# A minibinder for a Streptomyces nucleotidyltransferase domain

The target is a Streptomyces protein containing a nucleotidyltransferase domain. The site is a mostly acidic surface built from helices, with strand and loop residues alongside, and the binder is an 89-residue helical miniprotein.

Target sequence: MSADVAAAIDLLLTERSCEAVAAFVYGSVAAGRAGPTSDVDTFVLLARPLSDGAARELRTSFVDLQRRLGYVPDTDYPVELFTVEQVHTALTGAEVERAVKQSRSAEELGTELAESDEVEILRALLGVRLTVRHSPRLDELTALAGQVLTRHLGTASPQLHERARRVLGVRQPHSTPAGGTHNGHG

Starting binder: SEKADKIREKLDEFAEKLKKIPGITKQEIVHKFILEFKDLLREDEIKDLFSLEELLQVRKLLKKAFRSENPEEAFKEAFKVAKEILAKH

Backbone model:
């Protein structure tokens, strides 16, 4: 099921002549928690921006693909399209740090960050992922995202830090260290 | 009001900086300015000047601008809306 999603996305990117640096699925589909009302959260890393027209056509194709696969897409943002430079710029912003320090609850924090590209980028890079196209640049941005989250939240209380990580969907540090995962197949 | 004048001054600073950006680095700097403007909207003074709906409107325009093929023109649209909101004060 999830392997079919990644293959379908890779084919879509090829058919639309989208020269992605990297691409991956994140969110509930990548985590194996998708239900009948889930969308397919897809992140496409670009070297150069698409024209507004090309981006619109690609978004339409992603809406159609998600519906054909049995999902309920977000019709405004069915796919996240960011250049390497946009991701780097978003990761150096202060919005997440400021929102974490100012919010009084996890619900308030989630509401304040709901329309933030910085939050979406952190969720995508730091969560569980299903690879569509890999690149060493993706690994570098993922490492930067981890460093940025730690630096911006490093002065927060442990309770606030844990709340922020939960809102962002960051994987828990207490992952089982036992040999081989379920994904131990080569 | 004094709070509104502070915010208008910041908007004017953004506009002047945009005029001075060299073309080869312009898009990255404009992306940075869009995010700085989003940060400005989180300051305490903003709560007295913008309704929640007005804040969400401007933040949505800034999100579109950050993703736009032409972020400078889209950012100027966000300026215009924010200045219209500030003009009430």
């Amino acid at each position: 099921m999830s392997a079919d999603v990644a293959a379908a996305i890779d084919l879509l990117l090829t058919e639309r002549s989208c020269e992605a640096v990297a691409a991956f699925v994140y969110g509930s589909v990548a985590a194996g928690r998708a239900g009948p009302t889930s969308d397919v959260d897809t992140f496409v890393l670009l070297a150069r921006p698409l024209s507004d027209g090309a981006a619109r056509e690609l978004r339409t194709s992603f809406v159609d693909l998600q519906r054909r696969l049995g999902y309920v897409p977000d019709t405004d943002y069915p796919v996240e399209l960011f250049t390497v430079e946009q991701v780097h710029t978003a990761l150096t912003g202060a919005e997440v740090e400021r929102a974490v320090k100012q919010s009084r609850s996890a619900e308030e924090l989630g509401t304040e960050l709901a329309e933030s590209d910085e939050v979406e980028i952190l969720r995508a890079l730091l969560g569980v992922r299903l690879t569509v196209r890999h690149s060493p640049r993706l690994d570098e941005l993922t490492a930067l995202a981890g460093q940025v989250l730690t630096r911006h939240l490093g002065t927060a209380s442990p309770q606030l830090h844990e709340r922020a990580r939960r809102v962002l969907g960051v994987r828990q540090p207490h992952s089982t260290p036992a040999g081989g995962t379920h994904n131990g197949h080569g | 009001s004094e709070k509104a004048d502070k915010i208008r001054e910041k908007l004017d600073e953004f506009a002047e900086k945009l005029k001075k950006i060299p073309g080869i680095t312009k898009q990255e700097i404009v992306h940075k300015f869009i995010l700085e403007f989003k940060d400005l909207l989180r300051e305490d003074e903003i709560k007295d000047l913008f309704s929640l709906e007005e804040l969400l409107q401007v933040r949505k325009l800034l999100k579109k601008a950050f993703r736009s093929e032409n972020p400078e023109e889209a950012f100027k649209e966000a300026f215009k809306v924010a200045k219209e909101i500030l003009a009430k004060h």

At the start, the binder's second helix lies against the target's Glu85, Gln86 and Thr89 and reaches over to Glu95 and Glu112. Its third helix faces the target's Tyr77, Phe82 and Asp117, and a loop meets Ser51 and Asp52. All structures and binding outcomes here are computed, and none has been measured in the lab. Each round makes one change to the binder, starting from the running best.

## Round 1: Phe66Arg

Binder Phe66, in the third helix, packs against the target's Phe82, Gln86 and Asp117, and its backbone hydrogen-bonds to Gln86. The Phe66Arg change is predicted to reduce affinity sharply.

The variant has no reliable placement on the target. Arginine might seem a natural partner for Asp117, but the ring's fit beside Phe82 is probably worth more than a possible charge pair.

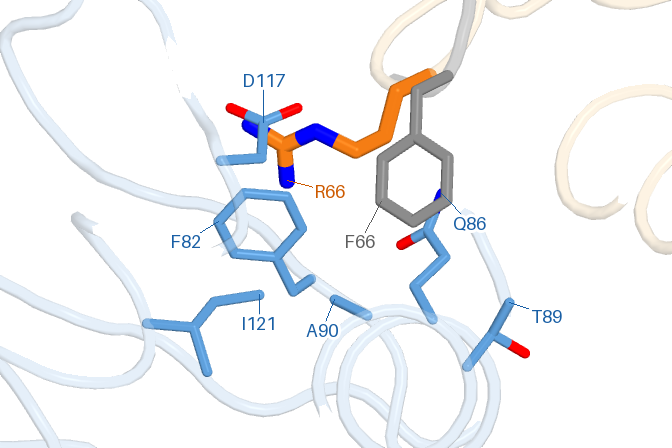
Phe66Arg overlaid on the earlier pose near target Phe82, Gln86 and Asp117, with the old side chain gray, the new one orange and target residues blue. Only one of the repeated predictions is pictured each time, with dashes for its possible hydrogen bonds; some don't hold up in repeat predictions, and the text doesn't count them.

## Round 2: Arg42Asn

In the second helix, binder Arg42 forms salt bridges with the target's Glu95 and Glu112 and hydrogen-bonds to the Glu112 backbone. In the modelled complex, the Arg42Asn variant binds far less favorably than the running best.

No dependable pose emerges. Asparagine is much shorter than arginine and likely cannot span the gap to this part of the target.

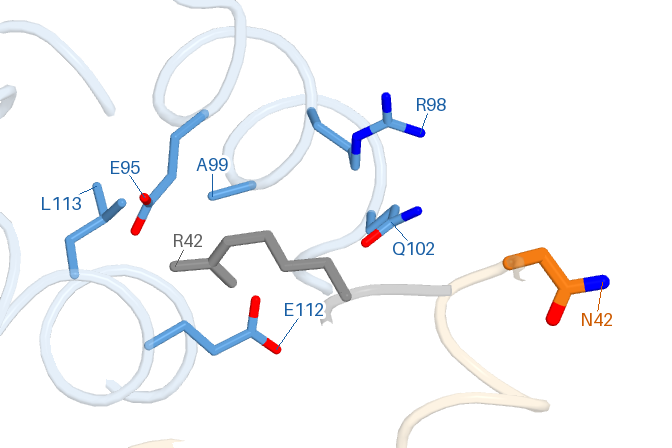
Arg42Asn superposed on the earlier pose, with target Glu95, Arg98 and Glu112.

## Round 3: His31Phe

Binder His31, earlier in the same helix, hydrogen-bonds to the target's Glu85 and rests against Gln86 and Thr89. With His31Phe, predicted engagement of the target wanes markedly.

The binder's position becomes uncertain. Phenylalanine keeps a ring but cannot donate a side-chain hydrogen bond, so it probably leaves the Glu85 carboxylate facing a nonpolar surface.

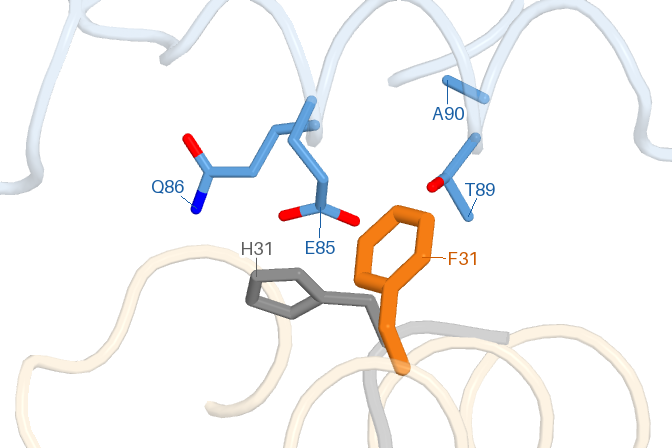
His31Phe placed on the earlier pose beside target Glu85, Gln86 and Thr89.

## Round 4: Glu69Ile

Binder Glu69 lies in the loop after the third helix, against the target's Ser51. Its backbone hydrogen-bonds to target Asp52 and its side chain to that residue's backbone, although the two acids sit close together. Glu69Ile is computed to lower affinity, plainly though less severely than the earlier changes.

The variant lacks a well-defined pose. Isoleucine removes the like-charge pairing but also the side-chain hydrogen bond, which appears to matter more.

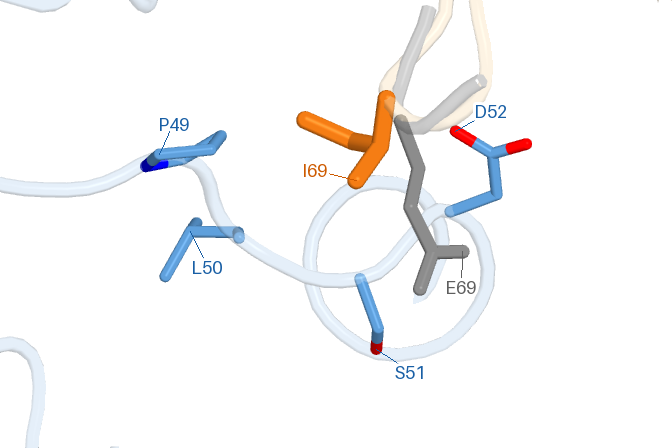
Glu69Ile overlaid on the earlier pose next to target Ser51 and Asp52.

## Round 5: Lys63Gln

From the third helix, binder Lys63 lies along the target's Tyr77 and Asp117 and forms a salt bridge with Glu115. The prediction classes Lys63Gln as strongly affinity-reducing.

There is no trustworthy complex to inspect. Glutamine is polar but shorter and neutral, and a spot flanked by two target acids likely calls for lysine's reach and positive charge.

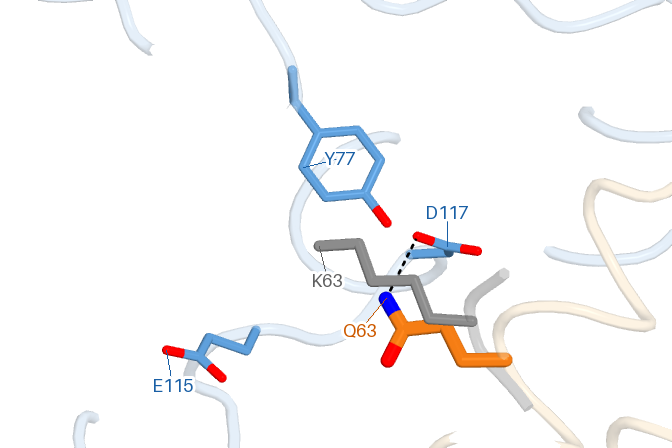
Lys63Gln with target Tyr77, Glu115 and Asp117.

## Round 6: Arg42Tyr

This round returns to binder Arg42, with its salt bridges to the target's Glu95 and Glu112. The Arg42Tyr variant is predicted to bind more favorably and becomes the running best.

Tyr42 gives up both salt bridges and packs against the target's Arg98. An aromatic ring suits an arginine neighbor, and the change also removes a positive charge from its vicinity. Taken with asparagine, this suggests the position needs a large side chain more than a charged one.

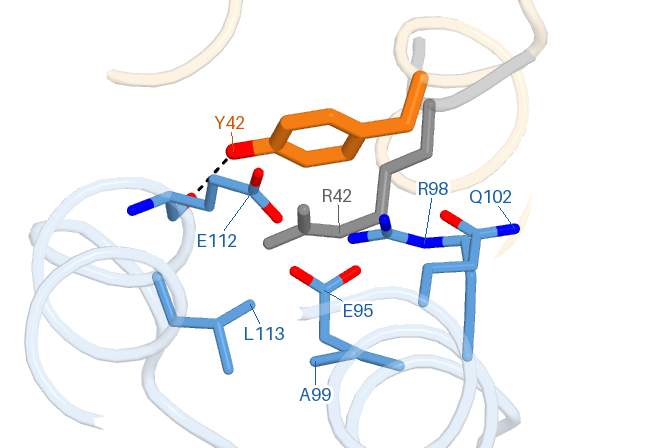
Arg42Tyr among target Glu95, Arg98, Gln102 and Glu112.

## Round 7: Asp39Pro

In the running best, binder Asp39 of the second helix forms a salt bridge with the target's Arg98 while sitting near the like-charged Glu95. Modelled engagement falls steeply with Asp39Pro.

The variant finds no convincing pose. Proline removes the charge pair and, lacking a backbone amide hydrogen, tends to disrupt helices. Either effect could be responsible, and this change cannot separate them.

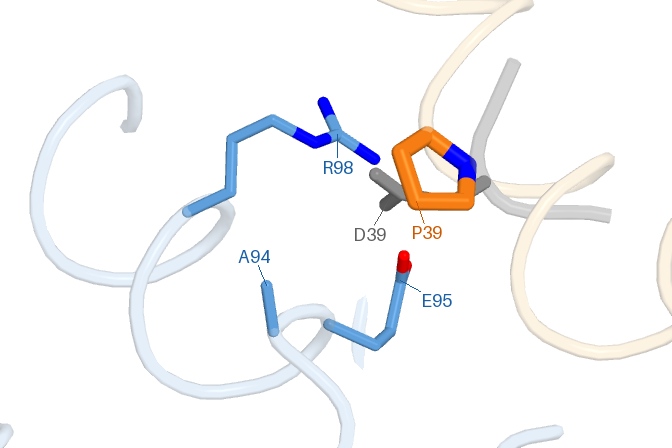
Asp39Pro near target Ala94, Glu95 and Arg98.

## Round 8: Arg67Tyr

Binder Arg67, in the third helix, packs against the target's Tyr77 and Phe82 and makes salt bridges to Glu80 and Asp117. Arg67Tyr is expected to weaken binding greatly.

The complex is no longer placed with confidence. Tyrosine could in principle pack with the two target rings, but it cannot balance the two acids. The substitution favored at position 42 does not transfer to these surroundings.

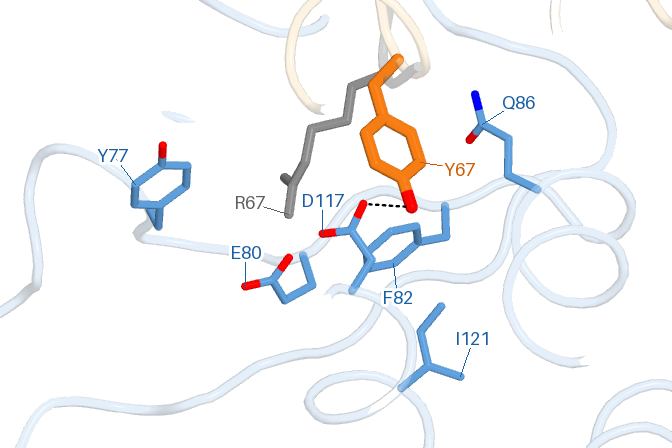
Arg67Tyr with target Tyr77, Glu80, Phe82 and Asp117.

## Round 9: Lys3Tyr

Binder Lys3 sits in the first helix and has no persistent contact with the target. Lys3Tyr is predicted to enhance affinity, and it joins Arg42Tyr in the running best.

The tyrosine makes no lasting target contact either, so the contacts do not explain the gain. An indirect effect on the binder's own fold is possible.

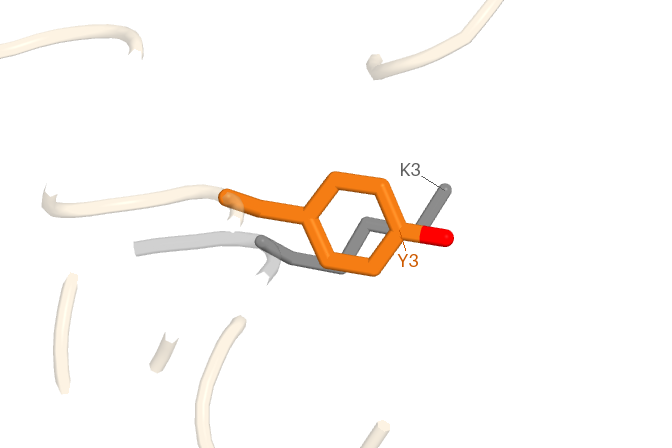
Lys3Tyr, with no target residue close enough to draw.

## Round 10: Lys47Glu

Binder Lys47, in the loop between the second and third helices, only grazes the target's Gln102 and Glu112. In the computed complex, the Lys47Glu variant binds much less favorably than the running best.

No reliable pose remains, and the loss of such light contacts hardly accounts for that. Charge reversal is a plausible cause, since it brings an acid toward Glu112 and a generally negative surface.

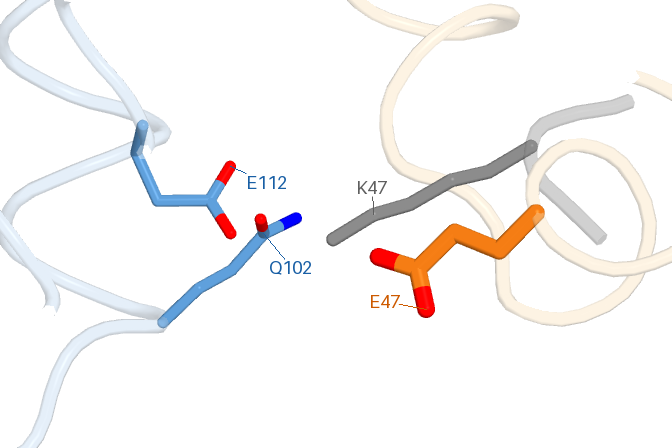
Lys47Glu superposed on the earlier pose near target Gln102 and Glu112.

## Round 11: Arg67Met

Binder Arg67 still lies against the target's Tyr77 and Phe82 and bridges Glu80 and Asp117. With Arg67Met, predicted engagement drops heavily.

Again the binder's placement is unresolved. Methionine offers a long, flexible chain for packing but no charge. Since aromatic and aliphatic replacements both fare badly, the paired salt bridges are probably what this position depends on.

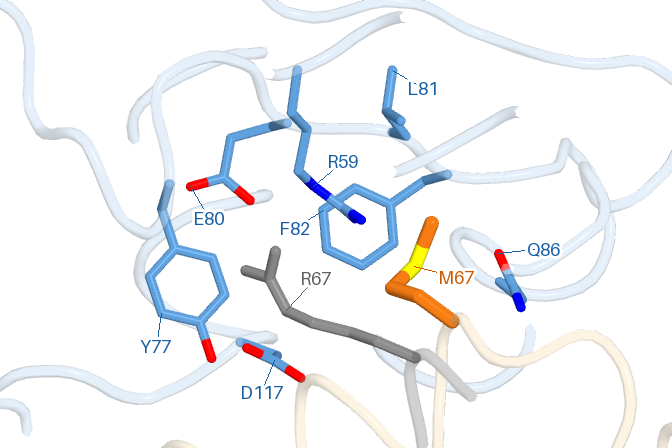
Arg67Met beside target Tyr77, Glu80, Phe82 and Asp117.

## Round 12: Lys83Glu

Binder Lys83 belongs to the fourth helix and makes no sustained target contact. Lys83Glu comes out as affinity-enhancing in the prediction and is carried forward with the two tyrosines.

Glu83 also stays clear of the target. Elsewhere, binder Leu35 gains packing against target Glu118, while binder Lys38 loses its packing against target Glu95. These small shifts offer no clear explanation. The contrast with Lys47Glu does suggest that where a charge sits matters more than the binder's net charge.

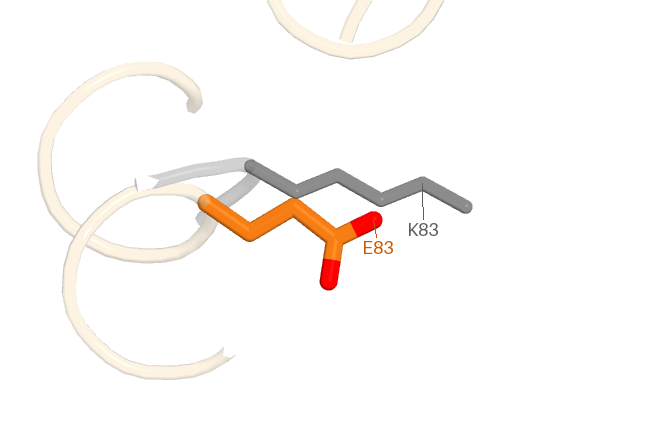
Lys83Glu, with no target residue within drawing range.

## Round 13: Leu56Met

Binder Leu56, in the third helix, brushes the target's Thr111 and Glu115. The Leu56Met variant is predicted to bind about as favorably as the running best, which stays as it is.

Methionine makes the same faint contacts. The two side chains are hydrophobic and similar in size, and this peripheral position seems not to distinguish them.

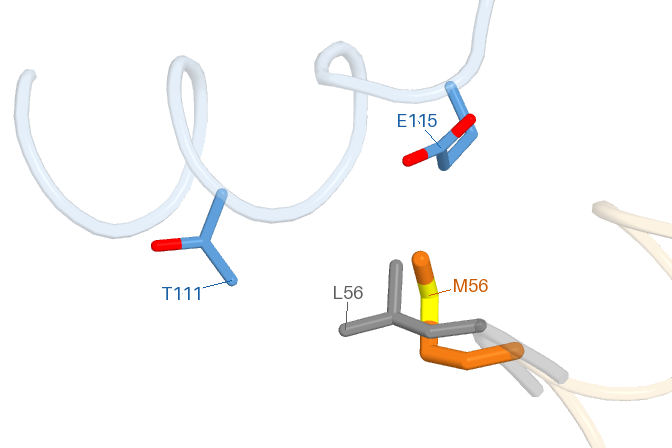
Leu56Met next to target Thr111 and Glu115.

## Round 14: Tyr42Ser

In the running best, binder Tyr42 packs against both Arg98 and Glu112 of the target. Computed engagement declines sharply with Tyr42Ser.

The variant has no dependable pose. Serine keeps a hydroxyl but loses the ring and its reach. Both small side chains tried here do poorly beside a large one, supporting the inference that this position has space to fill.

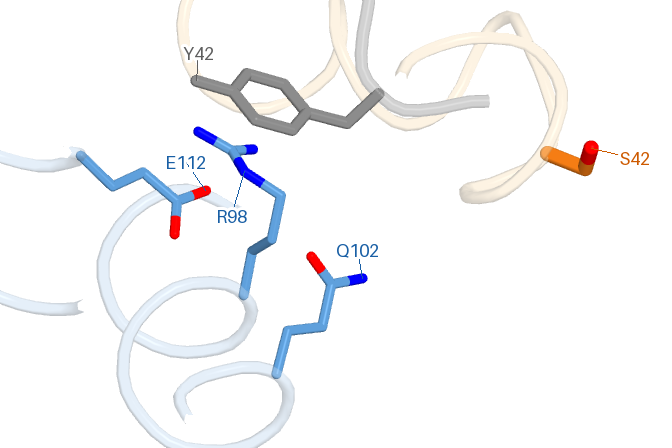
Tyr42Ser overlaid on the earlier pose with target Arg98, Gln102 and Glu112.

## Round 15: Phe66Tyr

Binder Phe66 still packs against the target's Phe82, Gln86 and Asp117, with a backbone hydrogen bond to Gln86. Phe66Tyr is predicted to reduce affinity by a large margin.

Tyr66 keeps those contacts, adds packing against target Thr89 and Ala90, and hydrogen-bonds to the backbones of Gln86 and Ala90. Binder Lys47 also gains a salt bridge to target Glu108. However, the second helix loses the packing of His31 on target Glu85, the packing of Leu35 on target Glu118, and the salt bridge from Lys38 to Glu118. The hydroxyl likely crowds a space that fits phenylalanine and nudges that helix aside, so a residue can gain contacts while the interface as a whole suffers.

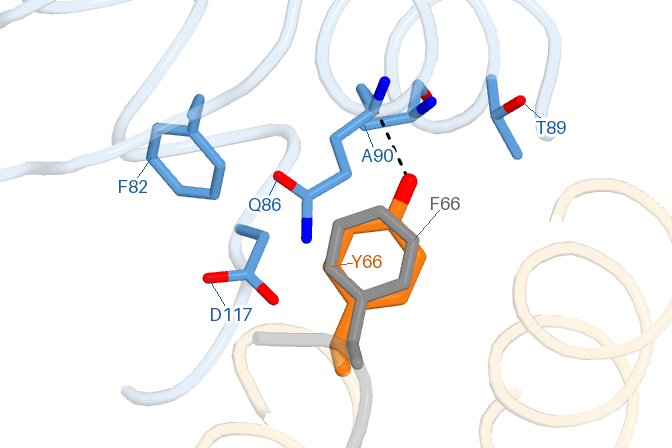
Phe66Tyr among target Phe82, Gln86, Thr89, Ala90 and Asp117.

## The best design and what the target favors

The overall best is Lys3Tyr+Arg42Tyr+Lys83Glu. It is predicted to bind far better than the starting design, with a confidently modelled interface.

Final binder: SEYADKIREKLDEFAEKLKKIPGITKQEIVHKFILEFKDLLYEDEIKDLFSLEELLQVRKLLKKAFRSENPEEAFKEAFKVAEEILAKH

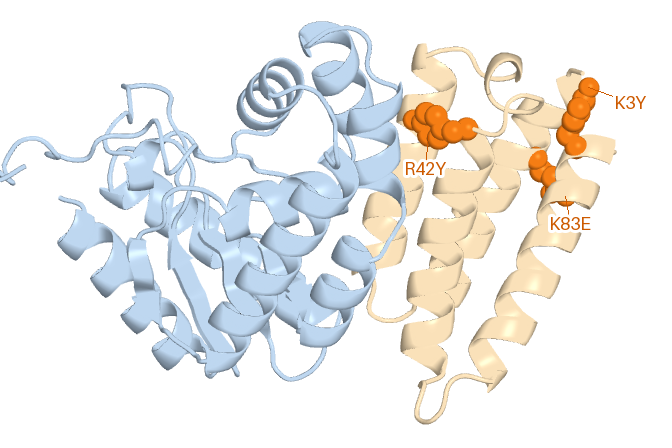
The whole final complex, with the target pale blue, the binder pale orange and the side chains that differ from the start as orange spheres.

On the binder's third helix, the predictions favor phenylalanine at 66 against target Phe82 and Gln86, flanked by long, positive side chains: Lys63 for target Glu115, and Arg67 for target Glu80 and Asp117. On the second helix they favor a hydrogen-bonding His31 for target Glu85, and a large residue at 42, with tyrosine the best of those tried, against target Arg98 and Glu112. Binder Asp39 pairs with that same arginine, while binder Glu69 hydrogen-bonds to target Asp52.

Binder position 56 accepts leucine or methionine. Tyr3 and Glu83 help the predicted binding without steady target contact, so they offer no clear chemical rule. The predictions argue against neutralizing binder position 63 or 67, shrinking 42, putting proline at 39 or an acid at 47, making 31 or 69 nonpolar, and adding either a charge or a hydroxyl at 66.